# Strands, Helices and a Basic Rim: A Minibinder on Indole-3-Glycerol-Phosphate Synthase

The target is indole-3-glycerol-phosphate synthase from an unclassified member of Candidatus Altiarchaeales; the sequence shown may be one domain of it.

Target sequence: MKRHPQTEFERKSLIESIKGAKKEGRRAIIGEAKRKSPSLGVINETDVCDAALQIEKGGACGVSILTDKNFGGMVDDLARVKERINLPVLRKDFIIDEFQVHESCAHGADAVLLISTILKDKTVDFARLARKLGMEALVEVYGKEDLDHALNSDAKLIAVNNRDLRTQKVLIVN

Starting binder, the first incumbent: MDIDDFSLVLLRDDDGNPIVALILSVDSSTSPKEFNKEGDDLDEIEEKVKNKELVKEIVRRWKE

The two are predicted to dock like this:
């Protein structure tokens, strides 16, 4: 049984980790630790911390943790993973309330996903809050209209999801 | 691995040039060499990006 004596988390930059991988001539991969898909029938046997360690050993420049219950995740996974690895940790969830940004910081996230189609005009406020708390904001866009929200937030990290739009609609609506 | 099921992450390096990272879902069967693959697969991945016009617009808007 491992126990960490400190309760504070060392903040790491996803941006700098990506730049570092590029300078070393490596692909900049953020590995997403996934226990299951929303298709549900089977909870995988891999602990999220073991998955994160495998991603780190594989040479990724960051780890993405799904904290939504529909993916078998929970917020506490952030702190558990952060204690075990040295990579930046990205929280992926449907952040819709500023409390969730504070929650992410308190559990050791280094970056948070902000979905501009959900947050719209609030995207800037959430991104500013994330940065004020010492985290980085990854702003996801789906179209040119959403890009205005991302750019108005001074986004330094912009995500474009390559997943089928049907799948994305289900995740957003639900 | 389904290479079509990824997110493209765009950012700028210290010179302001666009660079990319990928978010890839992994499970316990994923080979470590898929993360450390040397040589540039980015052209192949860029060909698989479905919303190429959005990516071009992001890059264009960052130059402004």

Both the structures and the binding outcomes described here are computed, not measured: each variant is judged from a predicted model of the complex.

## The second strand and its neighbors

Trial 1 is S25E/N51K. Ser25, at the end of the binder's second strand, hydrogen-bonds to target Glu32. Asn51, in the loop before the third helix, uses its side chain to hydrogen-bond to the backbone of target Tyr142. After S25E/N51K, the predicted affinity for the target is about the same, and the incumbent stays. Glu25 now lies near target Glu32, which has the same charge, but it also forms a salt bridge with target Lys34. Lys51 has no lasting contact. Attraction to the lysine may be offset by repulsion from Glu32 and the lost hydrogen bond at 51.

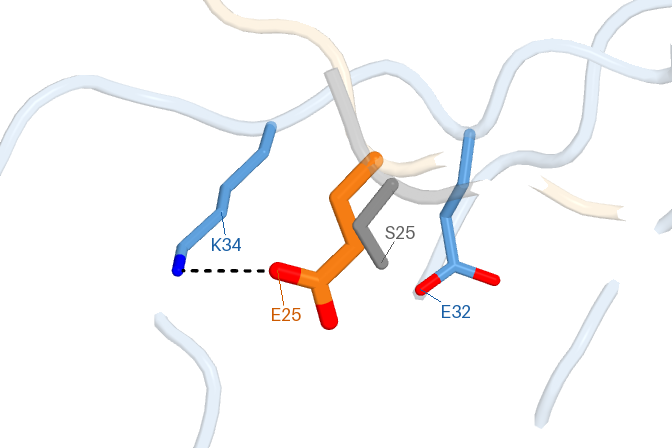
Close-up of S25E, with the binder's old side chain in gray, its new one in orange, and target residues Glu32 and Lys34 in blue. Throughout, dashed lines are the polar contacts of just the one model drawn; the text counts only contacts that most of the models share.

Trial 2 pairs the same strand substitution with one in the first helix: S25E/N36A. Ser25 again starts with its hydrogen bond to target Glu32, while Asn36 has only marginal contact with target Arg26 and Gly58. In silico, the S25E/N36A variant's affinity is roughly on par with the incumbent's, which is kept. Glu25 repeats its salt bridge with target Lys34 beside the like-charged Glu32, and Ala36 pairs backbone to backbone with target Gly58. The mixed charges around position 25 may again leave little net gain.

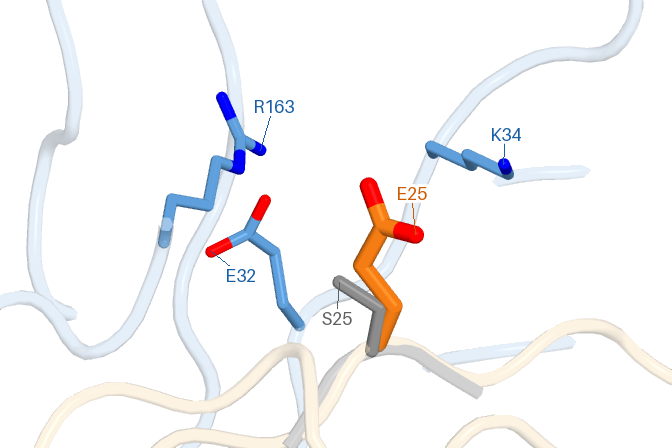
Close-up of S25E in the binder, with target residues Glu32, Lys34 and Arg163.

Trial 3 is A21S/I23F/V49M. Ala21 and Ile23 belong to the second strand: the first rests against target Ile18 and Ala28, the second against target Ile30 and Glu32. Val49, in a loop, just grazes target Asn162. The likely effect of A21S/I23F/V49M is that binding gets weaker, so the incumbent stands. Yet the model shows added contacts. Ser21 hydrogen-bonds to the backbone of target Ala28, Phe23 extends to target Ser64 and Leu90, and Met49 reaches target Val160 and Asn162. The contacts do not explain the drop; one possibility is that the larger Phe23 fits less comfortably than isoleucine.

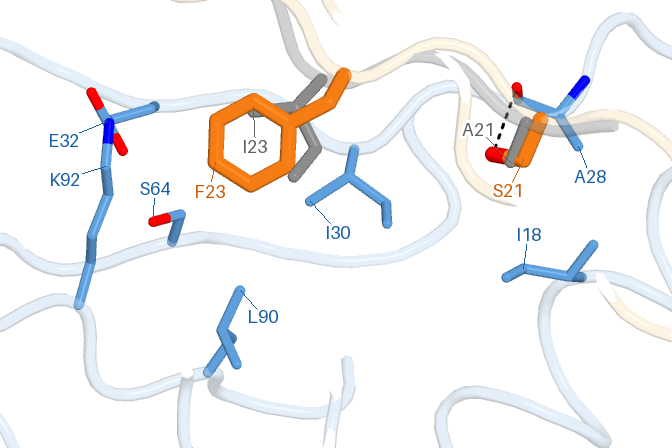
Close-up of I23F and A21S in the binder, with target residues Ile18, Ala28, Ile30, Glu32, Ser64, Leu90 and Lys92.

## The leading loop, the first strand and the third helix

Trial 4 is D5P/F6R/L10I. In the loop leading into the first strand, Asp5 forms a salt bridge with target Arg163, and Phe6 both pairs with target Asn162 through its backbone and rests its ring there. Leu10, within the strand, pairs backbone to backbone with target Ile158. D5P/F6R/L10I leaves the design, by prediction, about as good a binder, and the incumbent is unchanged. Pro5 makes a backbone hydrogen bond to target Asn162. Arg6 keeps the backbone pairing but sits against the like-charged target Arg163, and Ile10 pairs as Leu10 did. The surviving backbone pairing may cushion the less favorable charges.

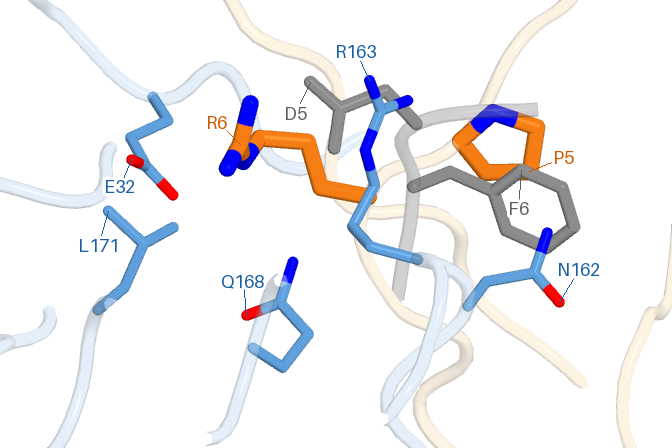
Close-up of F6R and D5P in the binder, with target residues Glu32, Asn162, Arg163, Gln168 and Leu171.

Trial 5 is L8Q/D13N/L54A. Leu8 pairs through its backbone with target Val160, and Asp13, at the far end of the same strand, lightly touches target Lys19. Leu54, in the third helix, rests against target Val141, Tyr142, Gly143 and Val160. For the L8Q/D13N/L54A variant, the computed strength of binding more or less persists, and the incumbent remains. Gln8 retains the backbone pairing, Asn13 loses touch with the target, and the small Ala54 only brushes Val160. Elsewhere, the binder's Leu11 reaches target Lys19 and Lys156, and Arg12 gains a backbone pairing with Lys156. Those gains may make up for the nonpolar surface trimmed at 54.

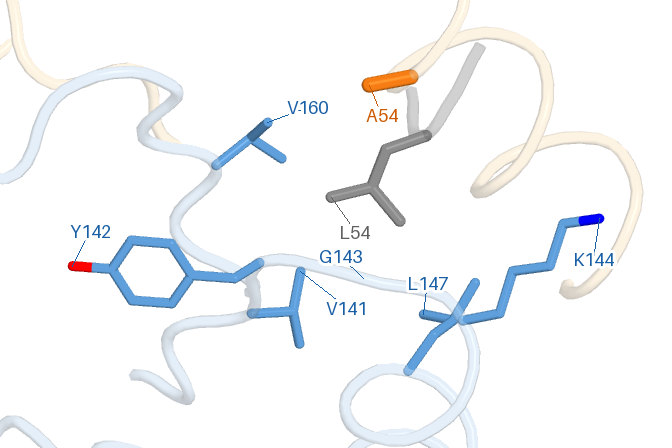
Close-up of L54A in the binder, with target residues Val141, Tyr142, Gly143, Lys144, Leu147 and Val160.

Trial 6 is D5N/L24I/S25E. Asp5 has its salt bridge with target Arg163. Leu24, in the second strand, lies on target Ile29 and pairs through its backbone with target Ile30 and Glu32; Ser25 hydrogen-bonds to Glu32. Versus the incumbent, the D5N/L24I/S25E variant is probably about equally good a binder, and it is not carried forward. Uncharged Asn5 barely meets Arg163, Ile24 keeps every contact of Leu24, and Glu25 forms a salt bridge with target Lys34. One charge pair is lost and another gained, which may be why the balance hardly moves.

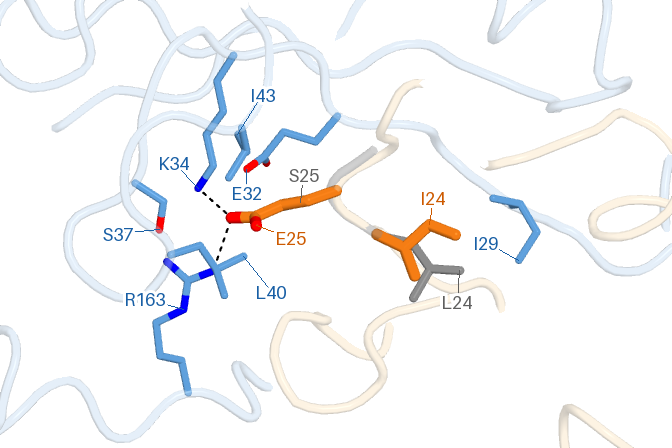
Close-up of L24I and S25E in the binder, with target residues Ile29, Glu32, Lys34, Ser37, Leu40, Ile43 and Arg163.

Trial 7 is S7T/N36A/K48Y. Ser7, at the start of the first strand, lightly touches target Val160, Asn161 and Asn162. Asn36 is marginal to target Arg26 and Gly58, and Lys48, in the second helix, makes a backbone hydrogen bond to target Asn162. After S7T/N36A/K48Y, the predicted affinity is about the same, and the incumbent holds. Thr7 settles against target Ala159 and Asn161, Ala36 stays marginal, and Tyr48 keeps the backbone hydrogen bond. Threonine's extra methyl group probably accounts for the fuller contact at 7, a small change in itself.

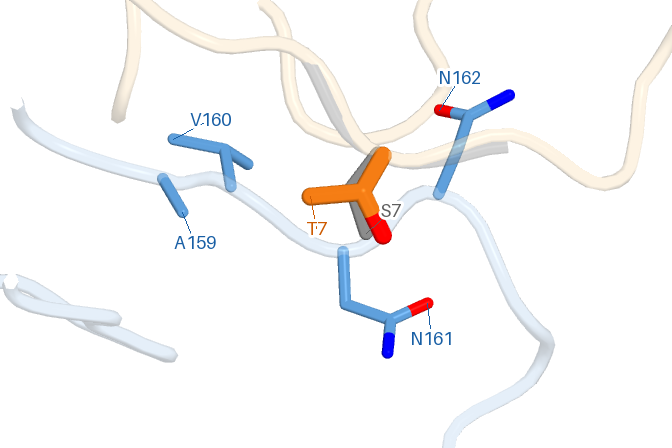
Close-up of S7T in the binder, with target residues Ala159, Val160, Asn161 and Asn162.

Trial 8 brings in three aromatic residues: L8W/K37W/L54F. Leu8 has its backbone pairing with target Val160, Lys37 in the first helix lies along target Arg27, and Leu54 covers target Val141, Tyr142, Gly143 and Val160. In silico, the L8W/K37W/L54F variant's affinity is about level with that of the incumbent, which stays. Trp8 covers Val160 but loses the backbone pairing. Trp37 rests on target Ile29 and makes a backbone hydrogen bond to Arg27, while Phe54 spreads onto target Lys144 and Leu147. The added aromatic surface may be paid for by lost backbone pairing, which also disappears at the binder's Phe6.

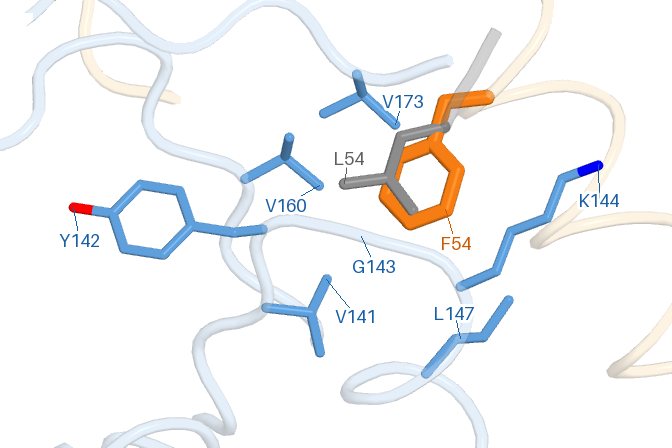
Close-up of L54F in the binder, with target residues Val141, Tyr142, Gly143, Lys144, Leu147, Val160 and Val173.

## The first helix and the strand edges

Trial 9 is S25E/P32V/E46M. Ser25 hydrogen-bonds to target Glu32, Pro32 at the start of the first helix merely skims target Gly58, and Glu46 in the second helix has no steady contact with the target. The likely effect of S25E/P32V/E46M is that binding gets stronger, and all three substitutions enter the new incumbent. Glu25 forms its salt bridge with target Lys34, still close to Glu32. Val32 now lies against target Gly58 and Ala60, and Met46 remains without contact. Since S25E brings no clear gain in its other combinations, the nonpolar contact at Val32 is a plausible contributor, though no variant isolates it.

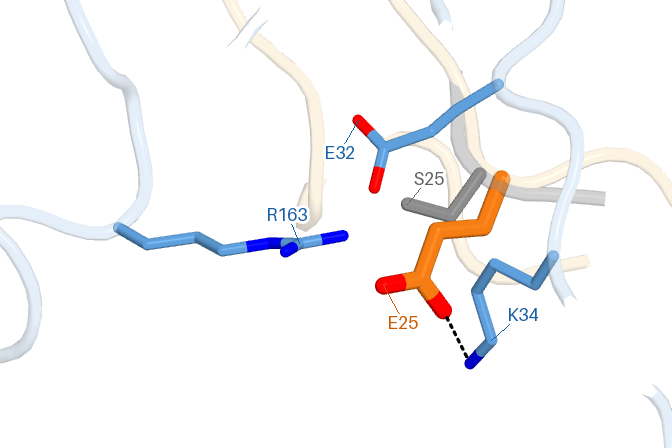
Close-up of S25E in the binder, with target residues Glu32, Lys34 and Arg163.

Trial 10 is F6I/L24H. Phe6 pairs with and rests against target Asn162; Leu24 lies on target Ile29 and pairs through its backbone with target Ile30 and Glu32. F6I/L24H leaves the design a weaker binder, according to the models, and the incumbent is retained. Ile6 loses both contacts with Asn162 and only skims target Val160. His24 keeps its backbone pairing but no longer covers Ile29. A more polar side chain beside that isoleucine may contribute, but the two substitutions cannot be separated.

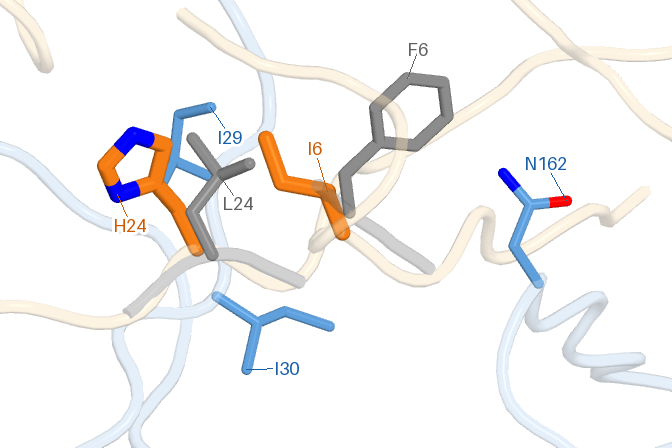
Close-up of L24H and F6I in the binder, with target residues Ile29, Ile30 and Asn162.

Trial 11 is S7E/E38D. Ser7 has slight contact with target Val160, Asn161 and Asn162, and Glu38, in the loop after the first helix, has slight contact with target Arg27. For the S7E/E38D variant, the predicted strength of binding stays about the same, and the incumbent is not replaced. Glu7 forms a salt bridge with target Lys92 but also lies near the like-charged target Glu140. Asp38 remains marginal. Elsewhere, the binder's Asp40 and Glu44 lose salt bridges with target Lys22 and Arg27, so the charge gains and losses may roughly cancel.

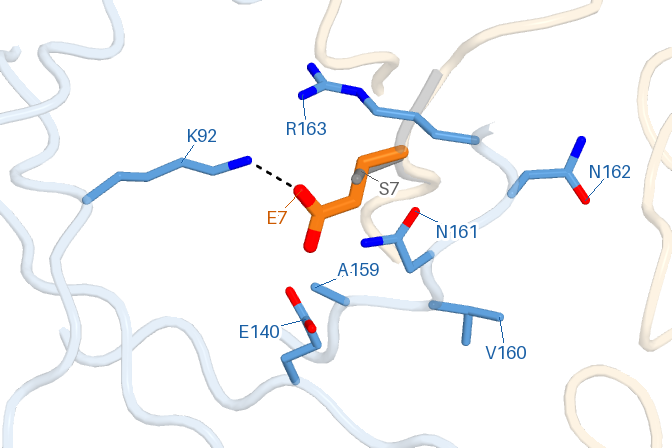
Close-up of S7E in the binder, with target residues Lys92, Glu140, Ala159, Val160, Asn161, Asn162 and Arg163.

## The core strands and the third helix

Trial 12 is R12W/I23M/R61F. Arg12, in the first strand, is marginal to target Lys19, and Ile23 rests against target Ile30. Arg61, in the third helix, forms a salt bridge with target Asp148 and lies along target Leu151. Versus the incumbent, the R12W/I23M/R61F variant is probably the weaker binder, and it is set aside. Trp12 is as marginal as Arg12. Met23 reaches more of the target, touching Ile30, Glu32, Leu90 and Leu138. Phe61 keeps Leu151 but cannot pair with the charge of Asp148, a loss that may outweigh the wider contact at 23.

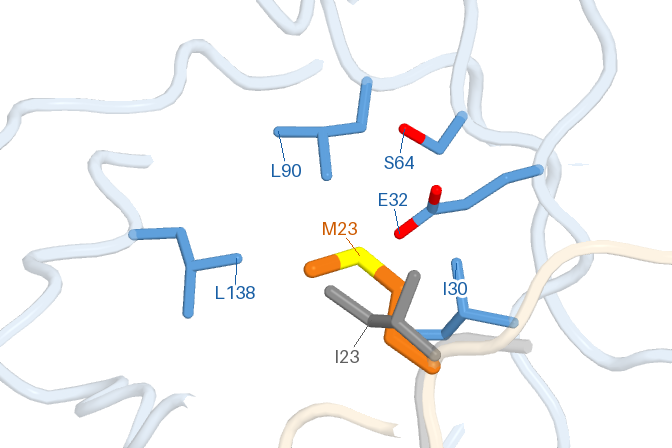
Close-up of I23M in the binder, with target residues Ile30, Glu32, Ser64, Leu90 and Leu138.

Trial 13 is D14E/K50F. Asp14, in the loop between the first two strands, has a salt bridge with target Lys19. Lys50, just before the third helix, rests against target Asn162 and makes a backbone hydrogen bond to it. After D14E/K50F, the computed affinity is about the same, and the incumbent stays. Glu14 loses the target altogether, while Phe50 preserves both contacts of Lys50. Because the bond at 50 comes from the backbone, it can plausibly survive a complete change of side chain.

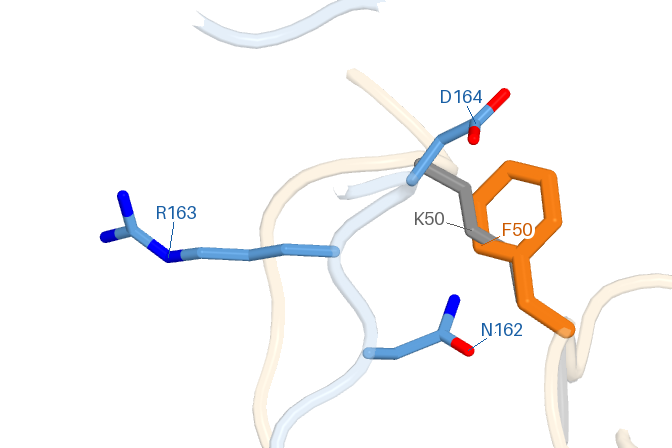
Close-up of K50F in the binder, with target residues Asn162, Arg163 and Asp164.

Trial 14 is L11A/K33I/D40W. Leu11, in the first strand, covers target Ile15, Ile18 and Leu157. Lys33, in the first helix, lies on target Gly58, and Asp40, in the following loop, forms a salt bridge with target Lys22 and touches Arg27. In silico, the L11A/K33I/D40W variant's affinity is close to the incumbent's, and nothing is carried forward. Ala11 hardly reaches target Lys156 and Leu157, and Ile33 makes no steady contact. Trp40 gives up the salt bridge but lies against target Arg27 and Ile29. Its broad aromatic surface may compensate for part of what the other positions lose.

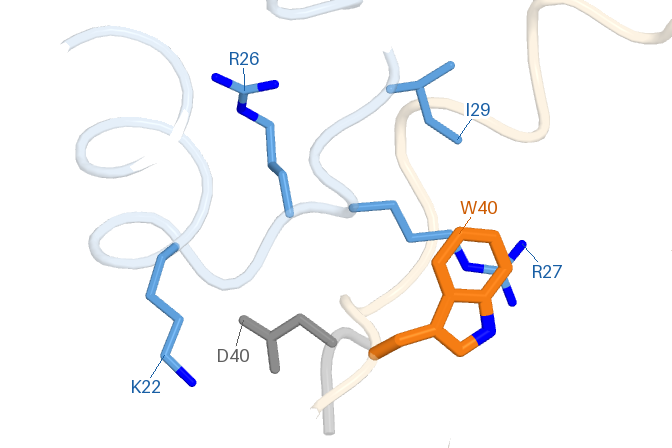
Close-up of D40W in the binder, with target residues Lys22, Arg26, Arg27 and Ile29.

Trial 15 is F6Y/I58E. Phe6 has its backbone pairing and ring contact with target Asn162, while Ile58, in the third helix, lies against target Leu147 and Ile158. The likely effect of F6Y/I58E is that binding gets much weaker, and the incumbent stays. The binder's modelled placement shifts. Tyr6 retains the contacts with Asn162, but Glu58 leaves Leu147 and Ile158 and lies against target Leu171 instead. A charged side chain suits a nonpolar patch poorly, so I58E is the likelier cause, though it is not tested alone.

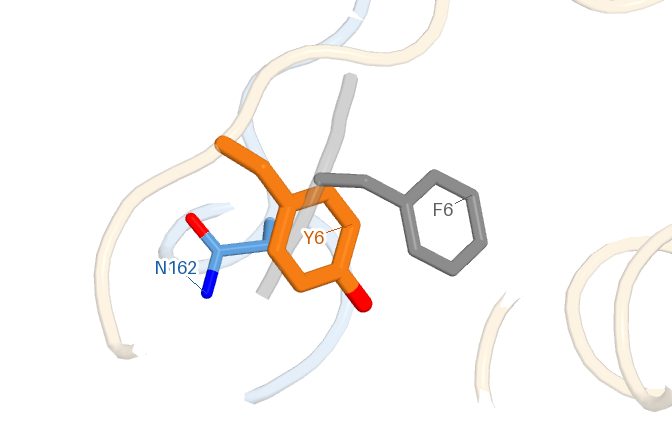
Close-up of F6Y in the binder, with target residue Asn162.

## The first strand and the Arg27 side

Trial 16 is L11W/V32F/G39W. Leu11 covers target Ile15, Ile18 and Leu157, Val32 rests on target Gly58 and Ala60, and Gly39, in the loop after the first helix, makes a backbone hydrogen bond to target Arg27. L11W/V32F/G39W leaves the design about as good a binder, as modelled, so the incumbent is kept. Trp11 gives up Ile18 but reaches target Lys19 and Lys156. Phe32 exchanges Ala60 for target Gln54, and Trp39 lies against Arg27 without the backbone bond. The larger rings seem to trade contacts rather than simply add them.

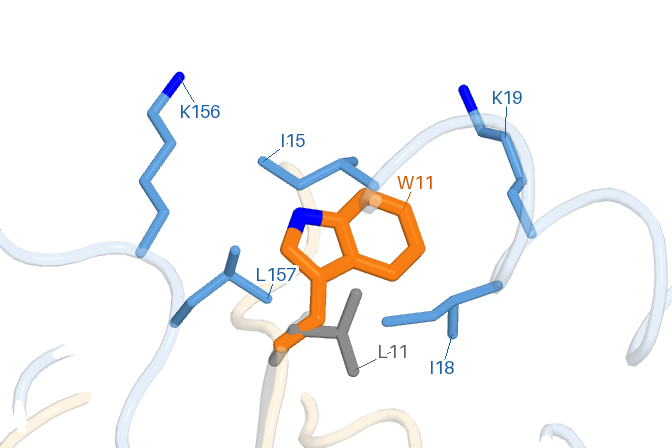
Close-up of L11W in the binder, with target residues Ile15, Ile18, Lys19, Lys156 and Leu157.

Trial 17 is S7T/N36A, now on the incumbent that carries Glu25, Val32 and Met46. Ser7 skims target Val160, Asn161 and Asn162; Asn36 skims target Arg26, Arg27, Ile29, Gly58 and Gly59. For the S7T/N36A variant, the predicted strength of binding grows, and both substitutions join the incumbent. Thr7 rests against target Ala159 and Asn161, and Ala36 pairs backbone to backbone with Arg27. The binder's Arg12 also gains a backbone pairing with target Lys156. This firmer pairing may help, but the same two substitutions bring no clear gain in trial 7, where K48Y is present and the background differs.

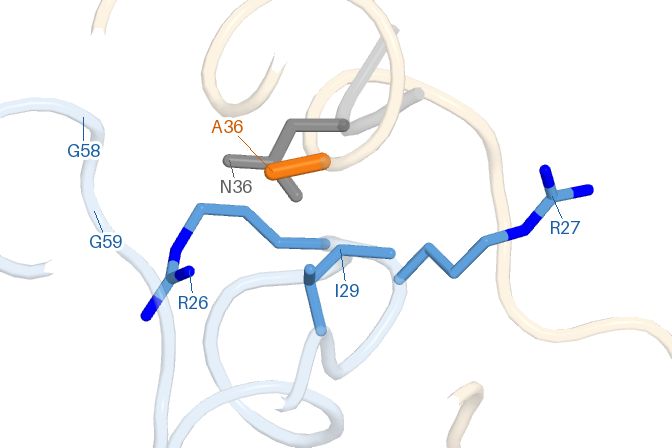
Close-up of N36A in the binder, with target residues Arg26, Arg27, Ile29, Gly58 and Gly59.

Trial 18 is D5H/L24I/E38M. Asp5 lies on target Arg163 and forms a salt bridge with target Arg166. Leu24 rests on target Ile29 and pairs with Ile30 and Glu32, while Glu38 holds target Arg27 through both a backbone pairing and a salt bridge. Versus the incumbent, the D5H/L24I/E38M variant is probably the weaker binder, and it is not adopted. His5 only grazes Arg166, Ile24 keeps the contacts of Leu24, and Met38 retains just a backbone hydrogen bond to Arg27. The loss of acidic partners for target arginines is a reasonable explanation, with the shares of 5 and 38 unresolved.

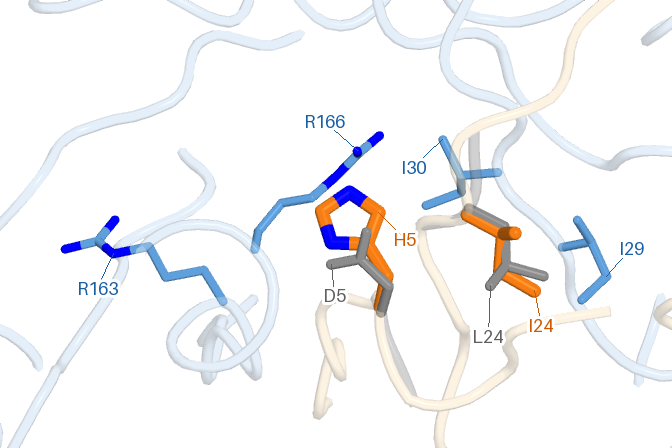
Close-up of L24I and D5H in the binder, with target residues Ile29, Ile30, Arg163 and Arg166.

Trial 19 is I3L/L24I. Ile3, near the start of the chain, has no steady contact with the target; Leu24 has its place on target Ile29 and its backbone pairing with Ile30 and Glu32. After I3L/L24I, the predicted affinity is about the same, and the incumbent remains. Leu3 also makes no lasting contact. Ile24 keeps the backbone pairing but slips off Ile29, while the binder's Glu25 regains a salt bridge with target Lys34. With similar nonpolar side chains exchanged and the pairing intact, a small effect is unsurprising.

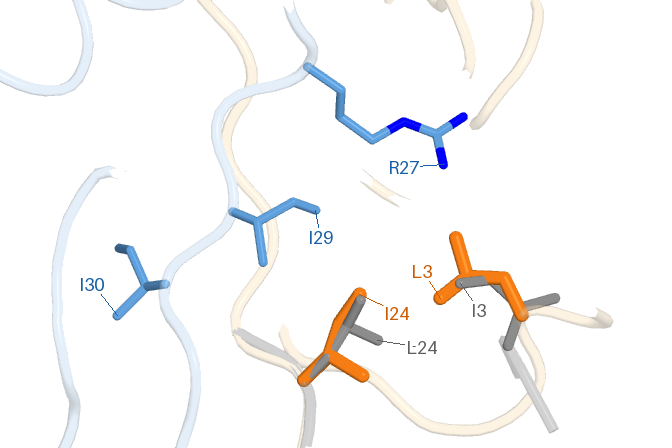
Close-up of L24I and I3L in the binder, with target residues Arg27, Ile29 and Ile30.

## The assembled interface

The best design overall is the incumbent from trial 17. It differs from the start by S7T, S25E, P32V, N36A and E46M, and is predicted to bind far better than the starting design.

Final binder: MDIDDFTLVLLRDDDGNPIVALILEVDSSTSVKEFAKEGDDLDEIMEKVKNKELVKEIVRRWKE

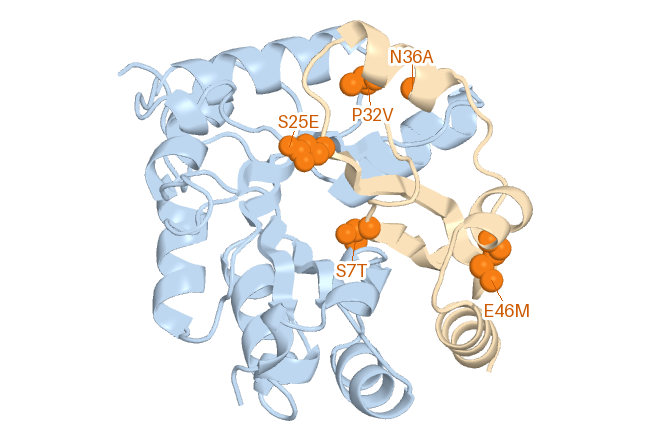
The whole final complex, with the target in pale blue, the binder in pale orange, and the side chains that differ from the start as orange spheres.

## What this target wants from a binder

The predictions favor a binder whose two strands pair with the target's strand edges. Leu8 and Leu10 pair through their backbones with target Val160 and Ile158, and Leu22 and Leu24 with the stretch from Ala28 to Glu32. Isoleucine is tolerated at 24, while histidine appears only in a weaker variant, alongside F6I. At 23, isoleucine is the safer choice: phenylalanine and methionine both touch more of the target, yet both occur in weaker combinations.

The third helix needs a nonpolar face. Ile58, against target Leu147 and Ile158, is the position where a charge looks most costly, with some doubt because F6Y came with it. Position 54 is more forgiving, accepting alanine or phenylalanine in mixed variants. Arg61 suits target Asp148, and its replacement appears in a weaker variant.

Around the basic rim, acidic side chains fit best: Glu38 and Glu44 toward target Arg27, Asp40 toward Lys22, and Asp5 toward Arg163 and Arg166. None is strictly required by these trials, since 5 and 40 each tolerate some uncharged replacements. Glu25 can meet Lys34, but nearby Glu32 may limit its value. A small nonpolar residue at 32, threonine at 7 and alanine at 36 belong to the improved combinations, though their separate contributions remain unknown.

What the predictions advise against is placing charge on the nonpolar helix face, removing several acidic partners at once, or assuming that a larger side chain with more contacts will bind better.